# A nanobody interface on a predicted redox protein from Prochlorococcus

The nanobody covers a largely helical surface of its target, a predicted redox protein from Prochlorococcus. One helical stretch presents a hydrophobic patch flanked by arginines, and a second offers a more acidic border.

Target sequence: MIKSIDLRGTPCPINFVRCRLELEKLNDEQILQIDLDRGEPEEMVLSGLKDEGHNIQIILEEKDWIRLRIISNARD

Starting nanobody: QVQLQESGGGTVQPGGSLKLSCSAAPEIARIATLMGWFRQAPGQEREFVAGIFRRGGSTYYADSVKGRFTISRDNAMNAVYLQMNSVKAEDTAVYYCAALRVTLDDDEPTDYFYWGQGTQVTVSS

Backbone model:
């Protein structure tokens, strides 16, 4: 099951904080999908999620934004 | 009423170290989703530096400071710290402690920042 949130237009660190709160609400079988602005939001959110051990899948890359799926595998 | 209080600013040589401290009023520490640091150099916009989550204690850093700065907290004191190592001239700025409250009620953001008064860090030879 995929839960989607749109974080375009949301500045750092608010975008990352919202992403993390949504991940904390998911059960082990759910996937979070997020849309982010390219550049600083993309770089900081990706870096933060990778540092926490999440698996990230790039679904769509557009000129001004990117769509990611985050699989909560931090326990693994 | 003082909600956030910074300390530890000063002058440091390039390559040196400095530790900033922030104490939060209990009511702010209790509701904050993320506590952390922003900085602002003259003529520039305030930028995020580092944050630490209240739940779980996960940390998050701007790329420009990753590997050089470390954020930590003391739950007993409602305090957050920024250890600045290997400092560079571009780290010169006023550093603000911040507490961020975020809600997930809808698509309209109800996010709120609480700010300290700032502490100056100057990196000079």
């Amino acid at each position: 099951m995929i839960k989607s949130i749109d974080l375009r237009g949301t500045p750092c660190p608010i975008n990352f904080v919202r992403c993390r709160l949504e991940l904390e609400k998911l059960n082990d079988e759910q996937i979070l999908q997020i849309d982010l602005d390219r550049g600083e939001p993309e770089e900081m959110v990706l870096s933060g999620l990778k540092d926490e051990g999440h698996n990230i899948q790039i679904i769509l890359e557009e000129k001004d934004w990117i769509r990611l799926r985050i699989i909560s595998n931090a326990r693994d | 009423q003082v909600q956030l209080q910074e300390s530890g600013g000063g002058t440091v040589q390039p390559g040196g170290s400095l530790k900033l401290s922030c104490s939060a009023a209990p009511e702010i520490a209790r509701i904050a989703t993320l506590m952390g640091w922003f900085r602002q150099a003259p003529g520039q916009e305030r930028e995020f530096v580092a944050g630490i989550f209240r739940r779980g204690g996960s940390t998050y850093y701007a790329d420009s400071v990753k590997g050089r700065f470390t954020i930590s907290r003391d739950n007993a004191m409602n305090a957050v710290y920024l250890q600045m190592n290997s400092v560079k001239a571009e780290d010169t700025a006023v550093y603000y402690c911040a507490a961020l409250r975020v809600t997930l009620d809808d698509d309209e953001p109800t996010d709120y920042f609480y700010w300290g008064q700032g502490t100056q860090v100057t990196v000079s030879s």

Residues are numbered sequentially along each chain, without an antibody numbering scheme. All structures and effects on binding described here come from calculation rather than experiment. Each trial mutates the nanobody and is compared with the baseline, the best design up to that point.

## The hydrophobic patch and its CDR3 flank

Trial 1 combines F53M in CDR2 with L100K in CDR3. F53 lies against target F16, V17 and R20, and L100 against target I14 and V17. The pair is predicted to impair binding, and the variant cannot be placed reliably. Losing an aromatic ring and bringing a charge to a nonpolar patch could each be responsible.

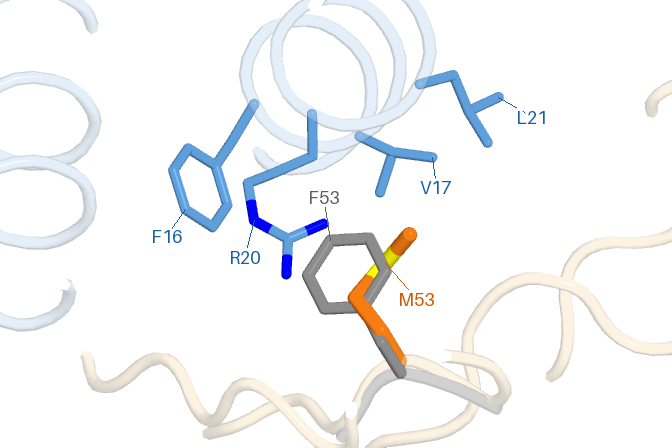
F53M overlaid on the earlier pose near target F16, V17, R20 and L21, with the old side chain gray, the new one orange and target residues blue. Only one of the repeated predictions is pictured each time, with dashes for its possible hydrogen bonds; some don't hold up in repeat predictions, and the text doesn't count them.

Trial 2 makes P109L, at a CDR3 proline that only grazes target R18. The calculation disfavors it. The resulting pose is uncertain, and so marginal an original contact does not explain the loss.

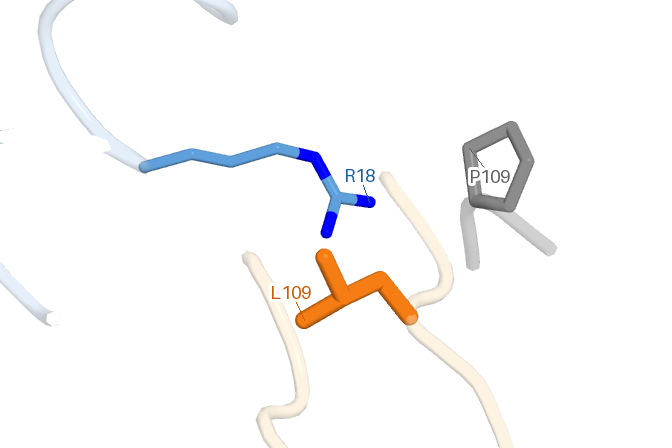
P109L overlaid on the earlier pose beside target R18.

Trial 3 pairs Y112S with F113Y in CDR3, where Y112 has no stable contact with the target and F113 rests on target I14. Predicted binding is essentially unchanged. S112 also stays clear of the target and Y113 still meets I14, so the contact pattern is preserved.

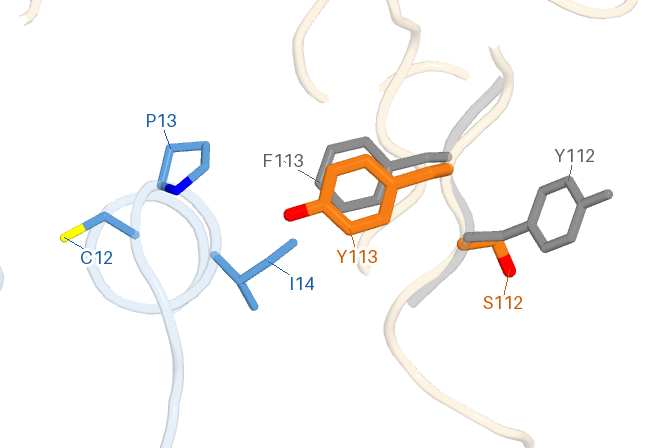
Y112S and F113Y with target C12, P13 and I14.

Trial 4 introduces V102W at a CDR3 valine seated on target V17 and L21. Predicted binding is reduced, and no dependable pose emerges. The indole may be too large for a space that suits a compact, branched side chain.

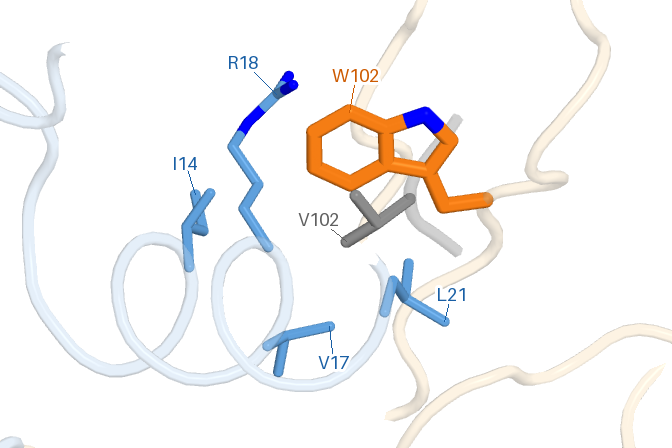
V102W overlaid on the earlier pose among target I14, V17, R18 and L21.

Trial 5 takes F113Y alone, again changing the ring that touches target I14. The calculation is indifferent to it. Tyrosine keeps the contact, which suggests that the added hydroxyl is tolerated but contributes little.

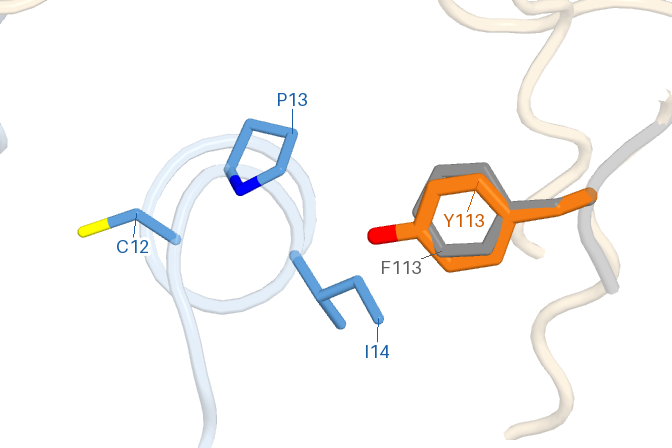
F113Y with target C12, P13 and I14.

Trial 6 joins L104Q and D111G in CDR3. L104 spans target L21, E22 and K25, while D111 touches target I14 and forms a salt bridge with R18. Together they are predicted to impair binding, leaving the pose unresolved. Weaker nonpolar packing or a loop loosened by glycine could account for this, but the two are not separated.

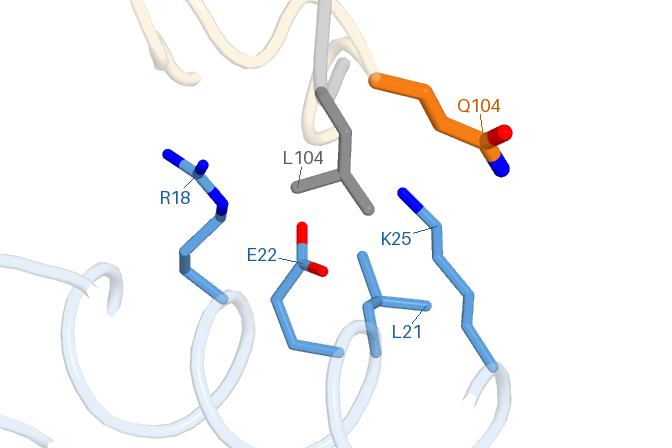
L104Q with target R18, L21, E22 and K25.

Trial 7 combines V102Q and F113W, replacing the valine on target V17 and L21 and the phenylalanine on target I14. The combination is disfavored by the calculation and has no trustworthy pose. A polar amide may suit the patch poorly, although the bulkier tryptophan could equally contribute.

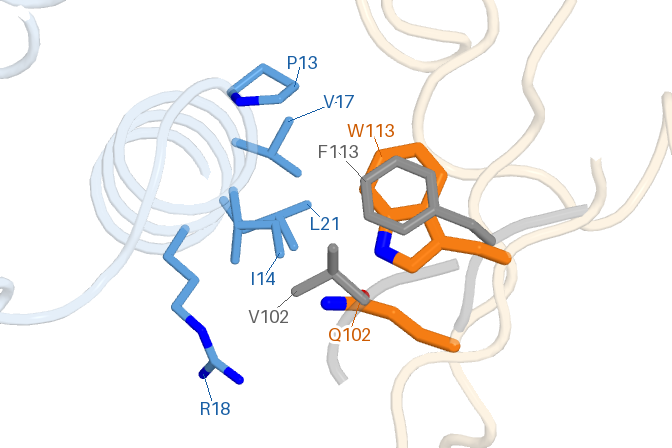
V102Q and F113W overlaid on the earlier pose near target P13, I14, V17, R18 and L21.

Trial 8 makes D111T, altering the aspartate that contacts target I14 and pairs with R18. Predicted binding is about the same. T111 retains the I14 contact, while the salt bridge disappears and binder L100 loses touch with I14. The ion pair therefore seems dispensable, perhaps because exposed charges are already well solvated. The starting design remains the baseline.

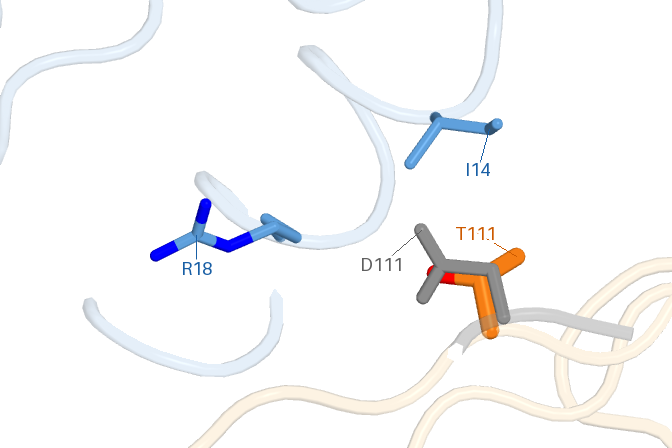
D111T with target I14 and R18.

## The CDR2 edge and neighboring contacts

Trial 9 introduces S58G at a CDR2 serine that hydrogen bonds to target R20 and E52. It is predicted to improve binding. Glycine only brushes those residues, but binder L34 and F48 now both reach target F16. Removing the side chain may let the nanobody settle more closely onto this aromatic ring, outweighing the lost hydrogen bonds. S58G is carried forward in the new baseline.

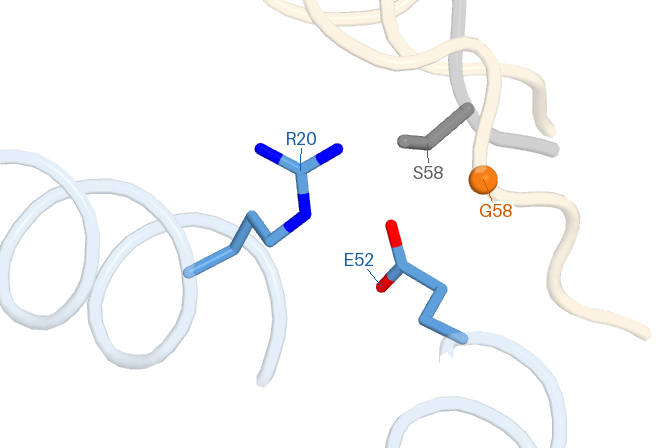
S58G with target R20 and E52.

Trial 10 pairs G58R with V102A. The glycine sits at the fringe of target R20 and E52, and the valine covers target V17 and L21. Predicted binding is sharply reduced, with no reliable placement. Arginine could crowd the edge and repel R20, while alanine would cover less of the patch; neither can be singled out.

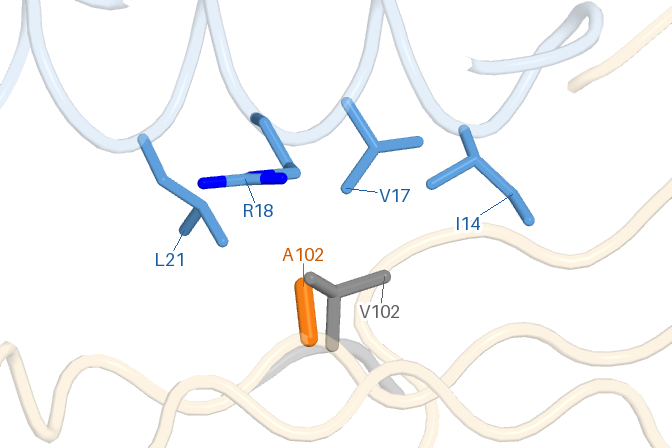
V102A with target I14, V17, R18 and L21.

Trial 11 makes P109L on the baseline containing G58, where the proline still has only glancing contact with target R18. The calculation strongly disfavors it, and the pose is again uncertain. The contacts offer no clear explanation.

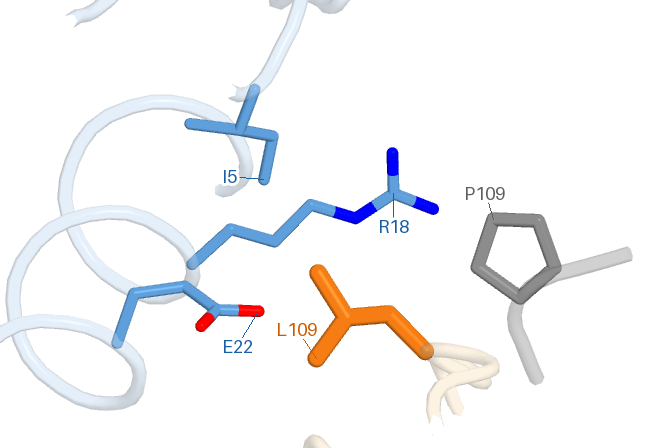
P109L with target I5, R18 and E22.

Trial 12 introduces Y60N in CDR2. In this baseline, the tyrosine lies against target F16 and G48 and hydrogen bonds to E52. The mutation is predicted to impair binding. Asparagine keeps only the F16 contact, and binder L34 and F48 both lose theirs with that ring. Tyrosine probably suits this position because it can cover F16 while extending a hydroxyl to the acidic border.

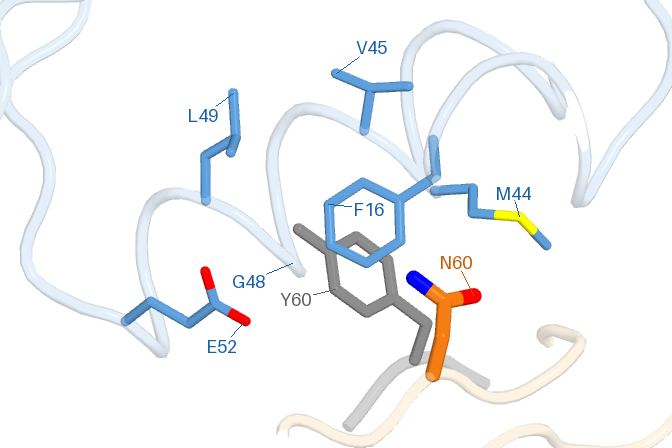
Y60N with target F16, M44, V45, G48, L49 and E52.

Trial 13 makes L34D at a CDR1 leucine nestled against target P13, F16 and V17. Predicted binding is reduced. Aspartate merely skims V17. Elsewhere on the binder, T33 leaves V17, F48 leaves F16, and Y60 exchanges G48 for P13. A carboxylate is costly to bury among nonpolar groups, which plausibly unsettles the surrounding packing.

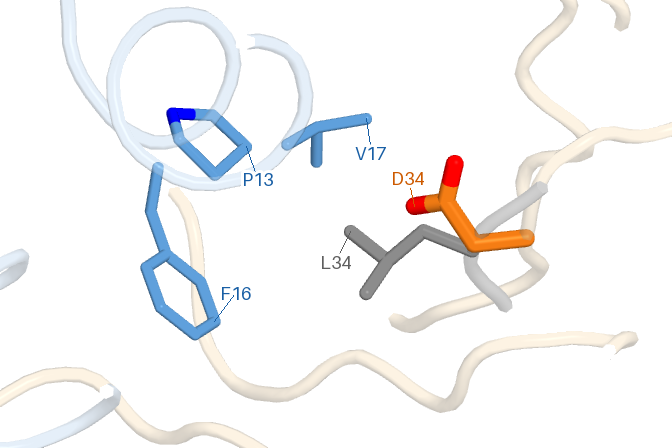
L34D with target P13, F16 and V17.

## Central and outlying loop positions

Trial 14 introduces D105E at a CDR3 position with no persistent target contact. Predicted binding is effectively unchanged. Glutamate finds no steady partner either, as expected for a conservative change away from the contact surface.

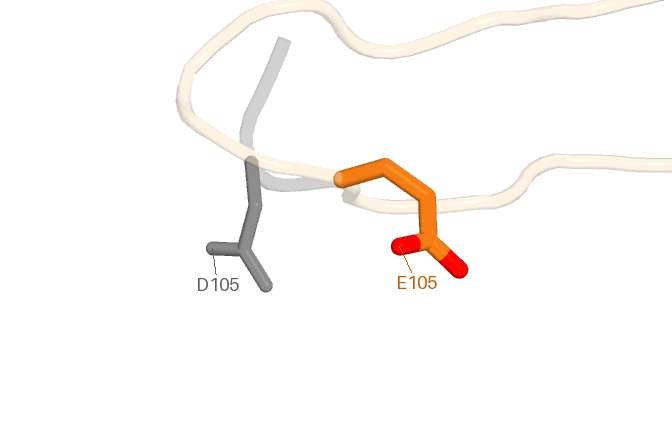
D105E with the old binder overlaid on the new pose and no target residue close enough to be drawn.

Trial 15 makes L100H, replacing the leucine that meets target I14 and V17 in the starting design. It is predicted to impair binding severely, and the variant cannot be positioned with confidence. A flat, polar imidazole is probably a poor match for these aliphatic neighbors. The result of trial 1, which includes lysine here, is compatible with that reading.

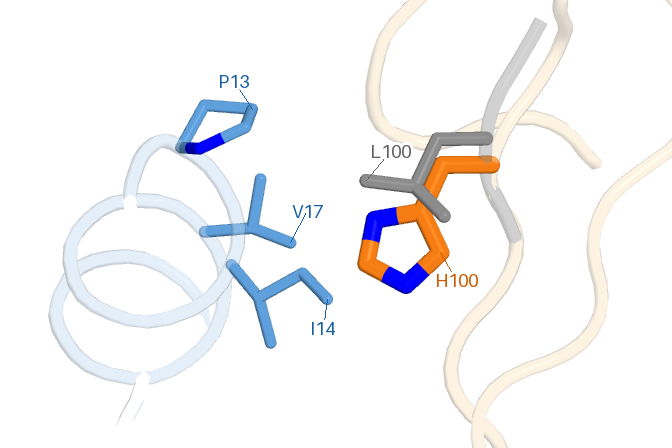
L100H with target P13, I14 and V17.

Trial 16 introduces F53S at the ring contacting target F16, V17 and R20. Predicted binding is greatly reduced, with no well-defined pose. Serine is presumably too small and polar to cover these residues. Methionine may also fall short of the ring, though trial 1 does not isolate it.

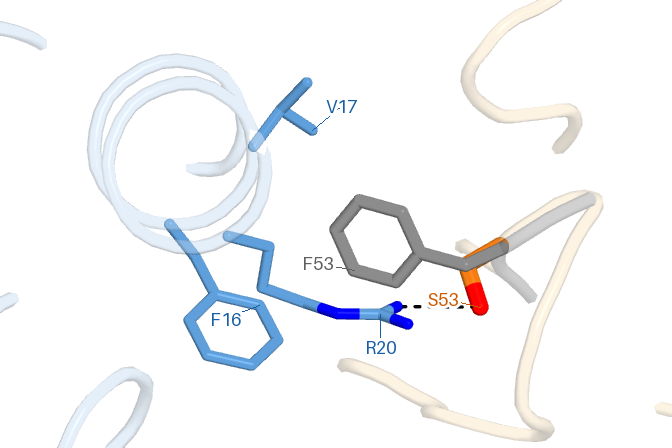
F53S with target F16, V17 and R20.

Trial 17 combines R54V in CDR2 with F113Y. R54 has no lasting target contact, and F113 touches target I14. The pair is favored by the calculation. V54 remains out of contact, Y113 keeps I14, and the salt bridge between binder D111 and target R18 is lost. These contacts do not explain the gain. The earlier neutrality of F113Y hints at an indirect role for R54V, but R54V is never tested alone. Both mutations enter the baseline.

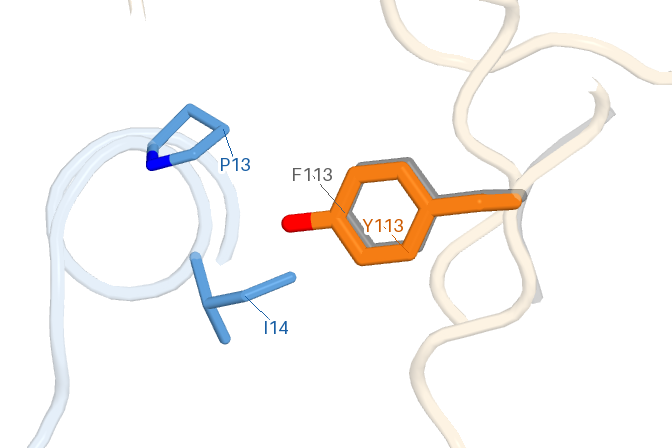
F113Y with target P13 and I14.

Trial 18 makes G58S, returning serine to the position where glycine lightly touches target R20 and E52. Predicted binding is reduced. Serine restores hydrogen bonds to both residues and also presses against E52. In agreement with trial 9, the room or backbone freedom provided by glycine appears to matter more than these polar contacts.

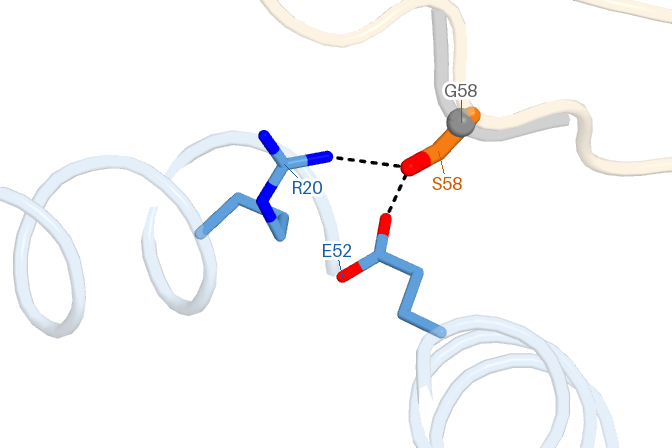
G58S with target R20 and E52.

Trial 19 makes P109L on the baseline containing V54, G58 and Y113, in which the proline has no stable target contact. It is predicted to improve binding. L109 lies against target I14 and R18. Binder L104 gains contact with R18 and a backbone hydrogen bond to K25, and binder D107 forms a salt bridge with target K3. Meanwhile, binder T33 releases V17 and L21, and Y113 releases I14.

These shifts suggest that CDR3 resettles, with leucine covering I14 and the aliphatic stem of R18. Since the same mutation is disfavored in trials 2 and 11, its benefit appears to depend on R54V, F113Y or both, for reasons the contacts leave open. P109L is retained.

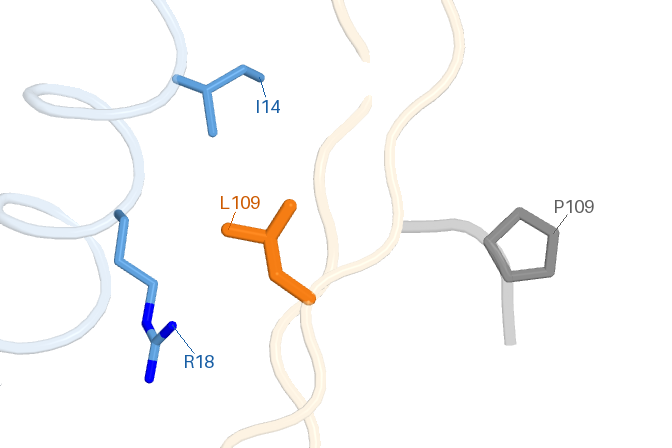
P109L with target I14 and R18, with the old binder overlaid on the new pose.

## What the target asks of a binder

The best design carries R54V, S58G, P109L and F113Y. Its predicted binding is far better than that of the starting nanobody, and its interface is modelled with confidence.

Final nanobody: QVQLQESGGGTVQPGGSLKLSCSAAPEIARIATLMGWFRQAPGQEREFVAGIFVRGGGTYYADSVKGRFTISRDNAMNAVYLQMNSVKAEDTAVYYCAALRVTLDDDELTDYYYWGQGTQVTVSS

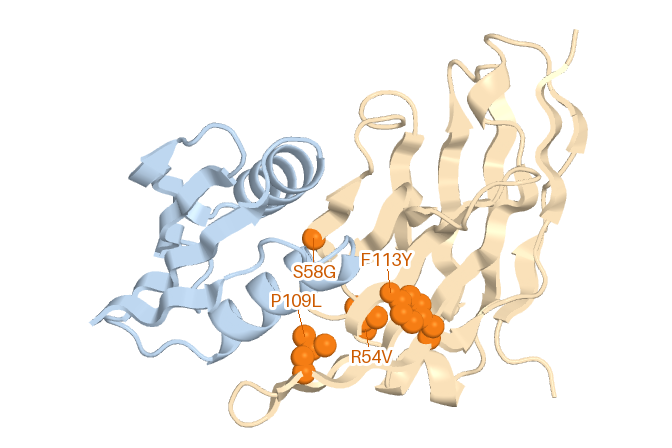
The final complex, with the target pale blue, the binder pale orange and side chains that differ from the start shown as orange spheres.

The predictions favor nonpolar coverage of target P13, I14, F16, V17 and L21. On the binder, this means leucine at 34, phenylalanine at 53, and tyrosine at 60, which also hydrogen bonds to target E52. Valine at 102 and leucine at 104 continue the coverage, although most evidence for them comes from paired mutations. Leucine is preferred to histidine at 100, even though it is not among the final contacts. Framework F38 and F48 add packing, and binder K66 pairs with target D51, but these positions are untested.

At the edges, the calculation prefers glycine to a hydrogen-bonding serine at binder position 58, and favors leucine at 109 only once V54 and Y113 are present. A salt bridge to target R18 appears optional. The predictions argue against charged or polar side chains on the hydrophobic patch, small replacements for F53 or Y60, and tryptophan at 102.